Side-chain swaps in a nanobody against a DUF4440 domain protein

The surface this nanobody covered was a short helix, the loops around it and several neighbouring strands of a DUF4440 domain-containing protein from Actinomycetes. It offered exposed hydrophobic side chains, open backbone and charges of both signs. All structures and binding outcomes here were inferred by computation, not observed.

Target: MRENDEVGQVLELERQLQRAETRRDRSRLVALLADDFVEIGASGVVWTKQSILELLGGESTADGIIEVHDLSGRILDVGVVLVQWTSRRSGRRARRSSIWRRTSDGWELVHHQGTPVVDGPPDRTG

Starting nanobody: EVQLVESGGGLVRAGGSLRLSCAASLRYVSLSHLTMGWFRQDPGKEREFVAAIDGIDGSTSYPDSVKGRFTISKDNARNAVYLQMNNLKPEDTAVYYCAVRAYLELSEEEYRYWGQGTQVTVSS

The predicted pose of the binder on its target:
């Protein structure tokens, strides 16, 4: 019951992160990303909170709508929630995992990783 | 926060060469993690792809119009990318722009930042 409320809160935060208005809002991103946040990209590059914030300061694209499918979450430990979902954008799909950690003021994203699903366009055409 | 500054443009006769430079202001991101590209544009026309170099594996790509004449390269220590342009033709006249692209899984961004451009003019 209390645990279901926390998973629900975290799933809503994961959805909000995918919205264009949230990604354009630097102060909101700073609040949602843990200082030790790490994202591992499909190429194996590790992005930190600082590097993400440096790269998101440019012009954002309206074509960047990411569909969220099969969103689910489960508690790994007190104050730690694993979120999993499938993204779809422009015919490309990726399986996503995120780890959220509770703070005194809410929740913060600690880890994000996407793994491309091969049933999309050939890698050679991009 | 990312800023790109192109330099090295100018006036050159057909058959000549120019080397363009693009300096990137990066604090927390390594150039080795980004794809850098060059594009060019005449007034009133659409921007044309000229060259790209992948930050990870260093692979390059060019359209047929410049292949064999233009070479893109990078210097990770200086956060710079270069475009060597040889055997220039009048049709290469354009404003040349540097651009950076990163694939961020959180946002799935493509090319996000562009320089201000540097003019290249090739006279016959």
């Amino acid at each position: 019951m209390r645990e279901n409320d926390e998973v629900g809160q975290v799933l809503e935060l994961e959805r909000q992160l995918q919205r264009a208005e949230t990604r354009r809002d630097r102060s909101r991103l700073v609040a949602l990303l843990a200082d030790d946040f790490v994202e591992i990209g499909a190429s194996g590059v590790v992005w930190t909170k600082q590097s993400i914030l440096e790269l998101l300061g440019g012009e954002s694209t309206a074509d960047g709508i990411i569909e969220v499918h099969d969103l689910s979450g489960r508690i790994l430990d007190v104050g730690v929630v694993l979120v999993q979902w499938t993204s779809r954008r422009s015919g490309r799909r990726a399986r996503r995992s995120s780890i959220w950690r509770r703070t005194s003021d809410g929740w913060e994203l600690v880890h994000h990783q996407g793994t491309p699903v091969v049933d999309g366009p050939p890698d050679r055409t991009g | 926060e990312v800023q790109l500054v192109e330099s090295g443009g100018g006036l050159v006769r057909a058959g000549g060469s120019l080397r363009l430079s693009c300096a990137a202001s990066l604090r927390y991101v390594s150039l080795s993690h980004l794809t850098m590209g060059w594009f060019r544009q005449d007034p009133g026309k659409e921007r044309e792809f000229v060259a790209a170099i992948d930050g990870i594996d260093g692979s390059t790509s060019y359209p047929d119009s410049v292949k064999g004449r233009f070479t893109i390269s990078k210097d990770n220590a200086r956060n710079a990318v270069y475009l060597q342009m040889n055997n220039l033709k009048p049709e290469d006249t354009a404003v040349y722009y540097c651009a950076v692209r990163a694939y961020l899984e959180l946002s799935e961004e493509e090319y996000r930042y562009w320089g201000q451009g540097t003019q290249v003019t090739v006279s016959s």

Numbering runs sequentially along each chain, without an antibody scheme. At the start, the binder's CDR1 lay along target Q50, S51, E54 and L55, while CDR3 reached from target W47 to E39, R89 and R96. Every swap was in the binder, and each mutant was compared with the baseline, meaning the best design up to that point.

1. S107→D and Y113→F, both in CDR3, came together, and predicted binding improved. S107 had hydrogen-bonded through its backbone to target R89, whereas D107 had no steady partner. Y113 had hydrogen-bonded to the backbone of target L55 and G57; F113 lacked the hydroxyl but lay against the whole stretch from L55 to G58. The binder's R47 also gained a salt bridge to target E59. This comparison could not divide the credit, and both swaps entered the baseline.

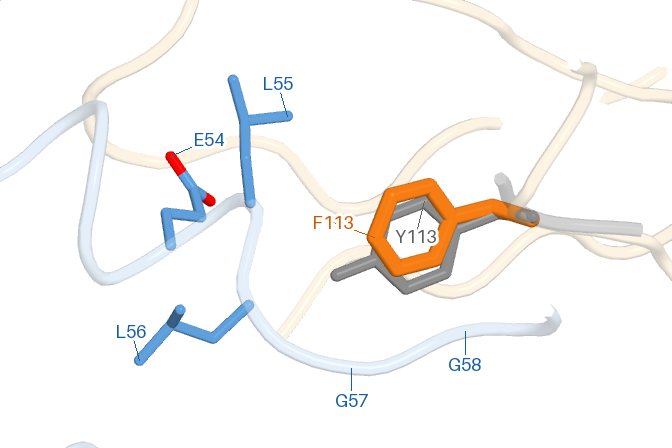
Y113→F beside target E54 to G58, with the old side chain in gray, the new one in orange and target residues in blue. Throughout, dashed lines are the polar contacts of just the one model drawn; the text goes by what most predictions agree on, which may be fewer bonds.

2. With L26→N in CDR1 and E105→Q in CDR3, the modelled association deteriorated sharply. L26 had only grazed target E54, and E105 target R89. The mutant could not be placed with confidence, leaving no new contacts to read. Losing a hydrophobic side chain or losing a charge near target arginines could each have been responsible. The baseline stayed.

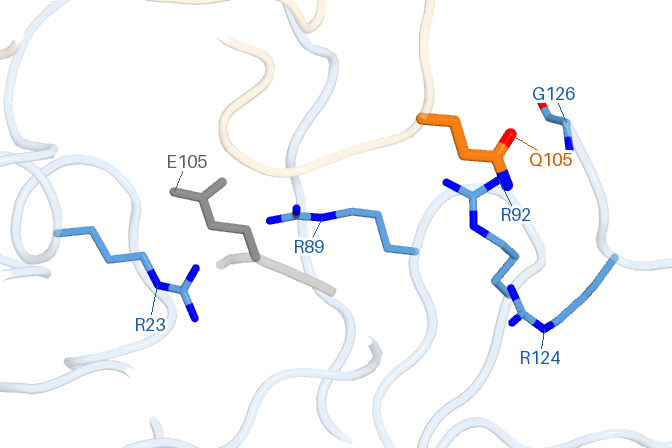
E105→Q laid onto the earlier pose, near target R23, R89 and R92.

3. The E105→D variant probably bound about equally well, going by the prediction. Where glutamate had brushed target R89, the shorter aspartate formed salt bridges with target R23 and R96. An acid was a natural match for this basic patch, but the new pairings brought no net gain, perhaps because exposed charges must give up water to pair. The swap was not kept.

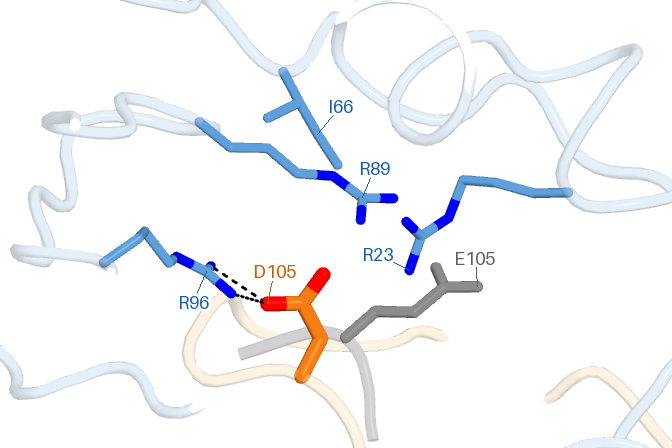
E105→D among target R23, I66, R89 and R96.

4. The variant with H33→W in CDR1 and D107→W in CDR3 lost predicted affinity. H33 had rested on target V45 and W47, while D107 had no lasting contact. No reliable pose emerged with the tryptophans. Their bulk may have been hard to accommodate, though neither could be blamed individually, and both were dropped.

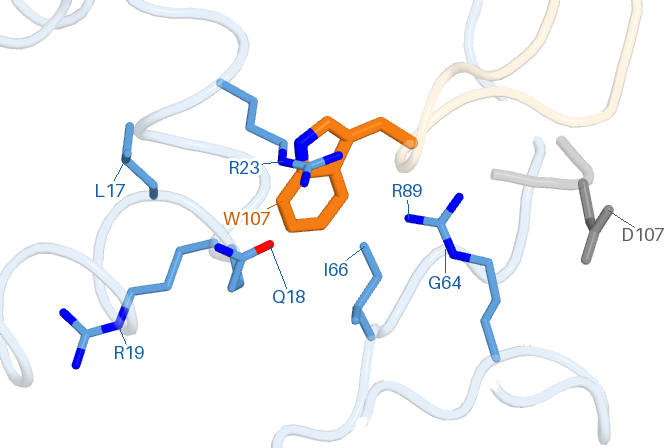
D107→W laid onto the earlier pose, near target L17, R23, I66 and R89.

5. When Y28→R was applied in CDR1, modelled binding weakened greatly. The tyrosine had lain against Q50, S51 and E54 on the target helix, with its backbone hydrogen-bonded to E54. Arginine might have paired with that glutamate, but the mutant had no trustworthy pose. I would infer that a flat ring suited this surface better than a flexible, charged chain. Y28 stayed.

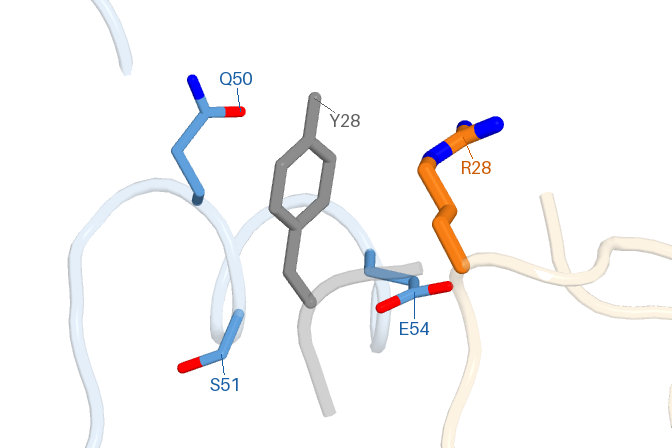
Y28→R laid onto the earlier pose, beside target Q50, S51 and E54.

6. For Y28→L with E108→W, predicted binding was much lower. Leucine removed the ring from the target helix, and tryptophan replaced a CDR3 acid that had lightly touched target R89. Again the complex could not be modelled confidently. The result fitted a need for an aromatic residue at 28, but the second swap prevented a firm conclusion. Neither was kept.

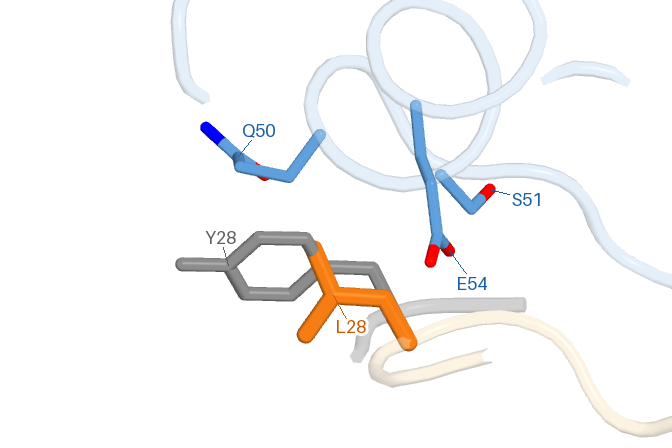
Y28→L beside target Q50, S51 and E54.

7. L106→I and E110→R were paired in CDR3, and predicted binding held. L106 had just reached target R96; in a shifted pose, I106 packed against target F37, E39 and L109. R110 bonded to target T61 through its backbone, replacing the glutamate's hydrogen bonds and packing there. Meanwhile, the binder's R47 lost its salt bridge and R112 lost hydrogen bonds to target L55 and G57. Gains and losses apparently cancelled, so the baseline stood.

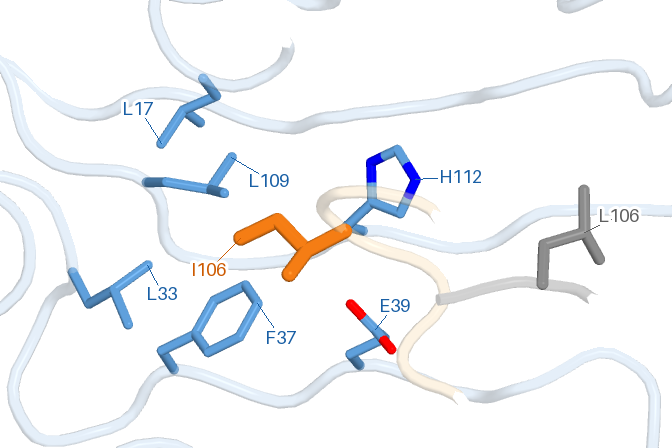
L106→I with the old binder laid onto the new pose, near target F37, E39 and L109.

8. With D54→N in CDR2, the computed association seemed to hold. Neither the acid nor its neutral amide made steady contact with the target, and the binder's E110 lost a hydrogen bond to target T61. Little change was understandable for a conservative swap outside the interface. It was not adopted here.

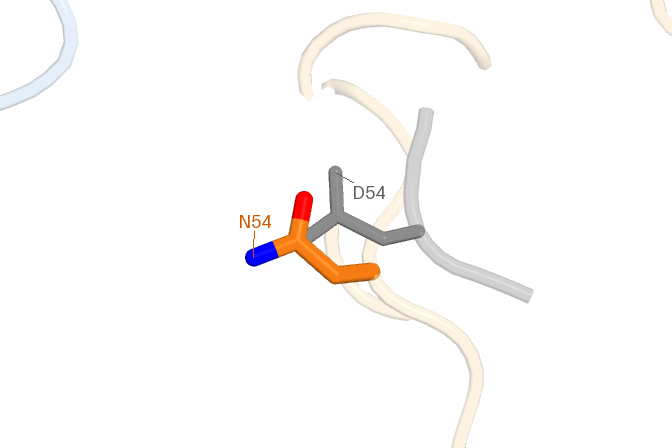
D54→N, with no target residue close enough to be drawn.

9. The variant with Y103→L and E105→D, both in CDR3, was predicted to bind better. Y103 had only skimmed target W47, whereas L103 hydrogen-bonded through its backbone to target S43. D105 traded the glutamate's marginal contact with target R89 for a salt bridge to R96. Since E105→D alone had been neutral, leucine or the combination probably mattered, perhaps by letting the loop settle closer. Both joined the baseline.

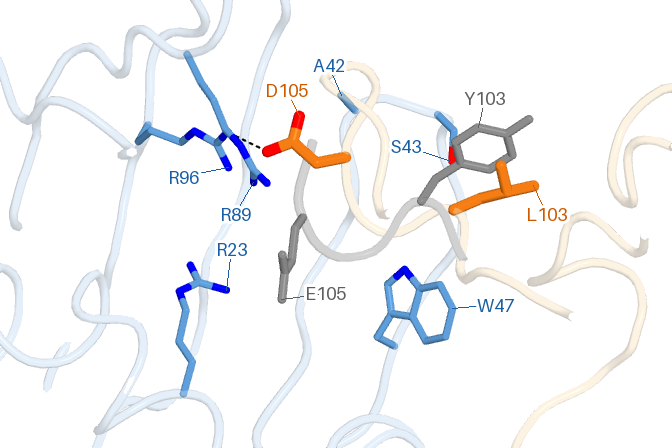
Y103→L and E105→D near target A42, S43, W47, R89 and R96.

10. The F113→Y variant, which restored the starting residue, lost predicted affinity. Tyrosine hydrogen-bonded to the backbone of target E54, L55, G57 and G58, but gave up the phenylalanine's packing on L56. The binder's R47 also lost its salt bridge to target E59, and R112 its bond to G57. Accommodating the hydroxyl seemingly cost more than its hydrogen bonds returned. This single swap supported keeping F113.

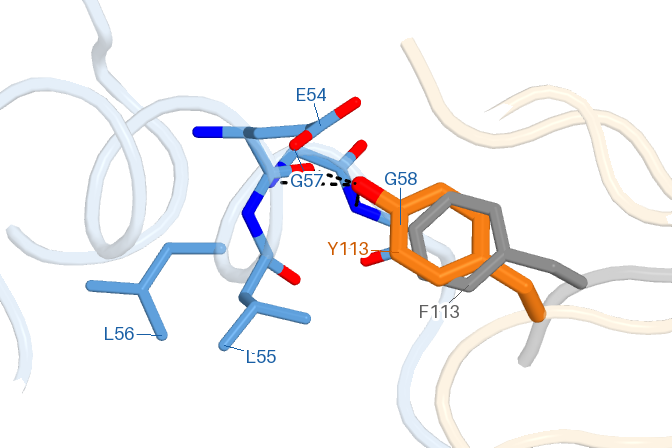
F113→Y beside target E54 to G58.

11. When D54→N was applied to the current baseline, modelled binding strengthened. As before, neither residue had a steady target partner, so the contacts did not explain the result. The swap had been neutral in mutant 8, which made the benefit either dependent on the background or uncertain. N54 was carried forward.

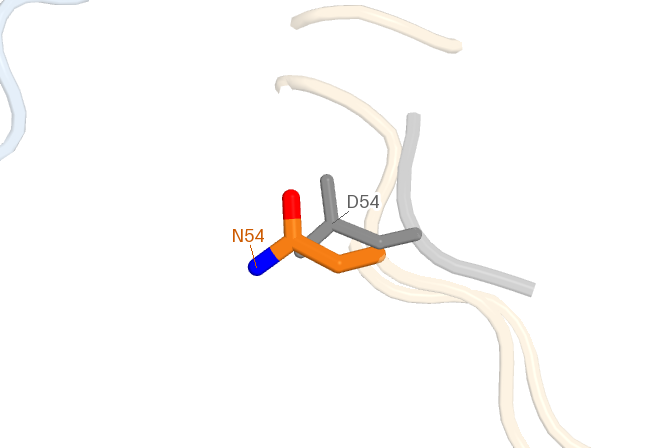
D54→N, with no target residue within drawing range.

12. For L26→G, predicted binding was far lower. Leucine had made only glancing contact with target E54, yet the glycine mutant had no dependable pose. L26 may have supported the shape of CDR1, which removing the side chain and freeing the backbone could disturb. The leucine stayed.

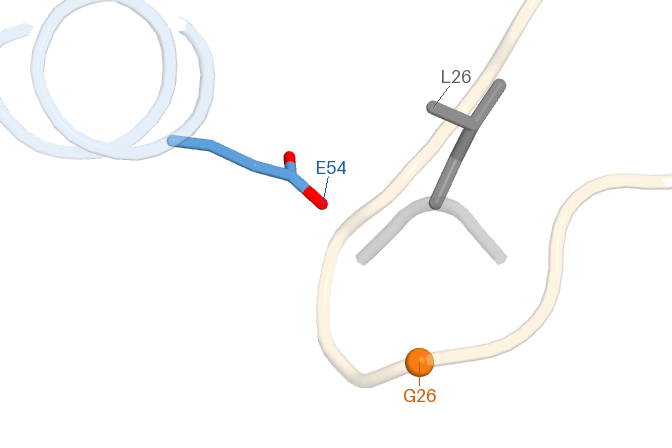
L26→G laid onto the earlier pose, near target E54.

13. L26→F and Y28→F went in together, and predicted binding worsened. F26 packed on target E54 more fully than leucine had. F28 kept the tyrosine's contacts with the target helix and added packing on E54. However, the binder's V29 lost its packing on E54, and R112 and F113 lost contacts with target G57. The rings thus found a pose, but possibly at their neighbours' expense. Neither swap was isolated or kept.

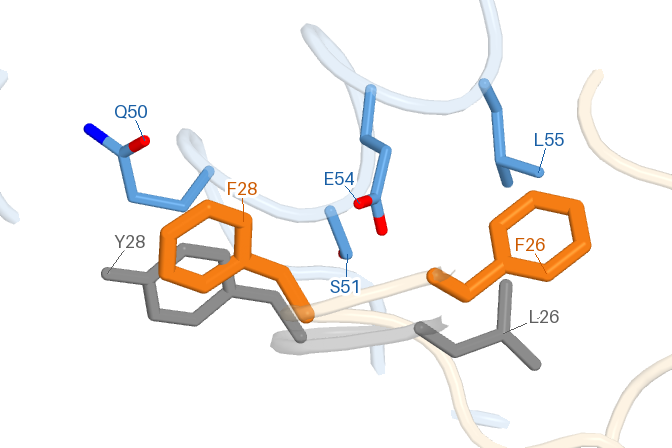
L26→F and Y28→F beside target Q50, S51, E54 and L55.

14. With L26→H, the modelled association deteriorated severely. Histidine replaced the leucine at the fringe of target E54, and no convincing pose remained. Asparagine, glycine and histidine had now all appeared in mutants without a pose, while the phenylalanine mutant retained one. That suggested a need for hydrophobic bulk at 26, and the baseline kept leucine.

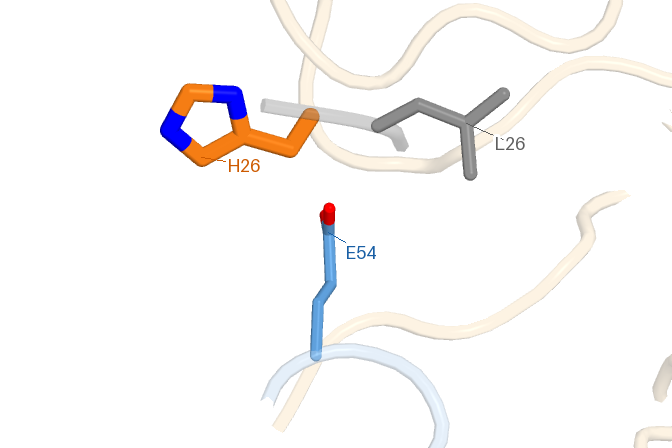
L26→H laid onto the earlier pose, near target E54.

15. The L103→W variant was predicted to bind far worse. L103 had contributed a backbone hydrogen bond to target S43, and the tryptophan mutant could not be positioned reliably. Taken with the earlier move away from tyrosine, this hinted that large rings hindered the loop's approach to the target. L103 remained.

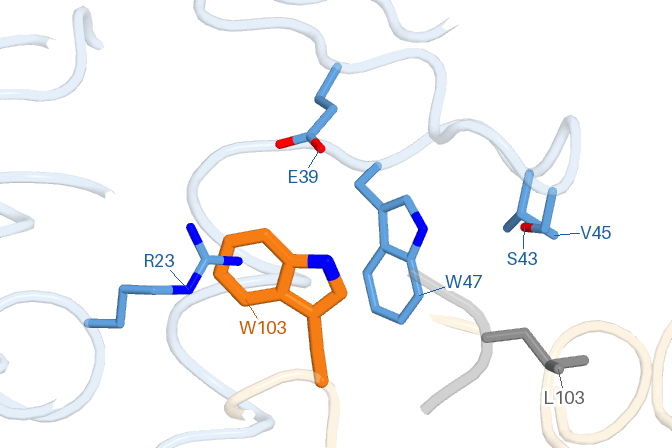
L103→W laid onto the earlier pose, near target E39, S43, V45 and W47.

16. The L104→K variant gained predicted affinity. This CDR3 leucine had packed on target E39 and W47. Lysine kept the W47 contact, formed a salt bridge with E39 and added backbone hydrogen bonds to target A42 and S43. It plausibly suited both neighbours, offering a hydrocarbon stem to the tryptophan and a positive tip to the acid. K104 entered the baseline.

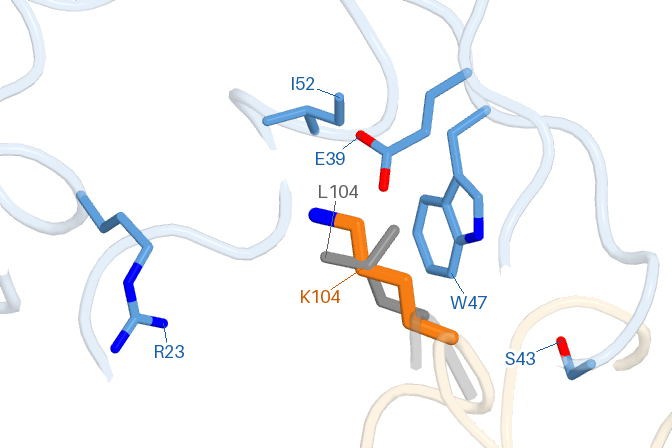
L104→K among target E39, S43, W47 and I52.

17. When H33→F was applied, modelled binding weakened. Both rings packed on target V45 and W47, but only histidine hydrogen-bonded to the backbone of target V46. Phenylalanine has no ring nitrogen, so the likely cost was an unpartnered backbone group at the edge of that strand. H33 was retained.

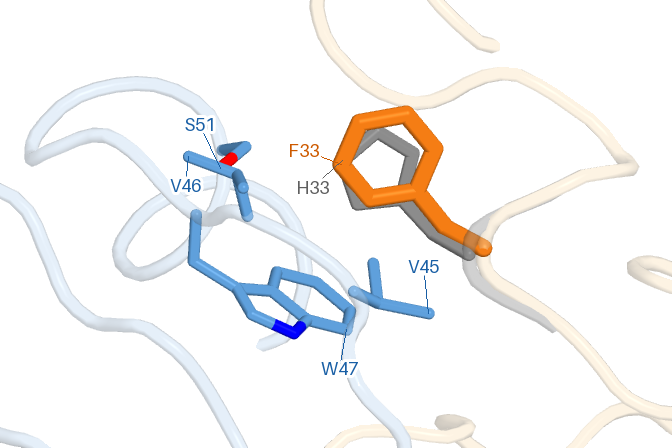
H33→F beside target V45, V46, W47 and S51.

18. For E108→F with E110→D, predicted binding was lower. E108 had been at the margin of target R89 and R92; F108 packed on both and on target I66. D110 exchanged the glutamate's packing on target T61 for a backbone hydrogen bond. Elsewhere, the binder's H33 lost its bond to target V46 and A102 moved from target W47 to L55. The local gains may have unsettled the central contacts. Both swaps were dropped.

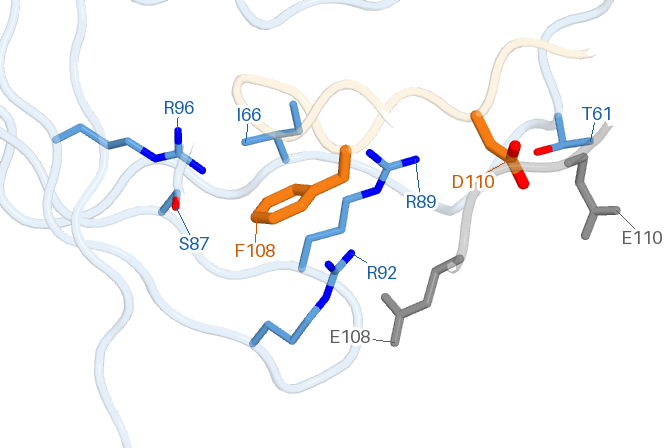
E108→F and E110→D with the old binder laid onto the new pose, near target T61, I66, R89 and R92.

The best design overall was mutant 16, carrying D54→N, Y103→L, L104→K, E105→D, S107→D and Y113→F. It was predicted to bind far better than the start, with moderate confidence in the modelled interface.

Final nanobody: EVQLVESGGGLVRAGGSLRLSCAASLRYVSLSHLTMGWFRQDPGKEREFVAAINGIDGSTSYPDSVKGRFTISKDNARNAVYLQMNNLKPEDTAVYYCAVRALKDLDEEEYRFWGQGTQVTVSS

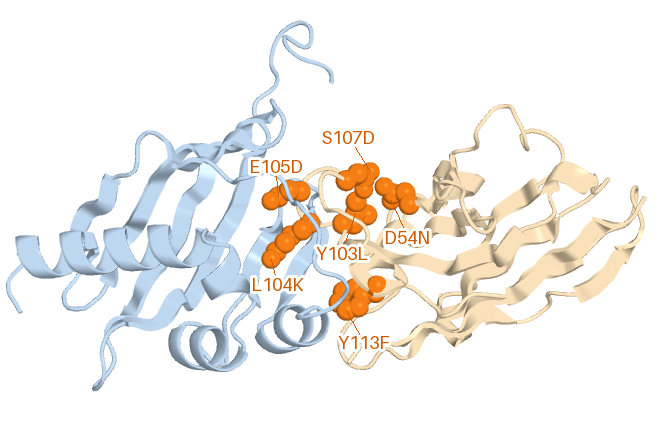
The final complex, with the target in pale blue, the binder in pale orange and side chains that differ from the start as orange spheres.

On the target helix, the predictions favored binder Y28 and V29 lying against the surface, with their backbones bonded to target E54 and leucine alongside at 26. Target V45, V46 and W47 were best met by histidine at 33, which could both pack and hydrogen-bond. The stretch from target L55 to G58 preferred phenylalanine to tyrosine at 113, with binder R112 bonding to the nearby backbone.

In CDR3, the predictions favored a compact leucine at 103 beside target S43 and a lysine at 104 spanning target E39 and W47. An aspartate at 105 paired with target R96, though it was neutral alone. The case for N54 and D107 was less clear, since neither had a steady partner in the final design.

The predictions argued against glycine or polar residues at 26, arginine at 28, tryptophan at 103 and phenylalanine at 33. They also cautioned against judging a swap by its own added contacts, which repeatedly came with losses elsewhere in the interface.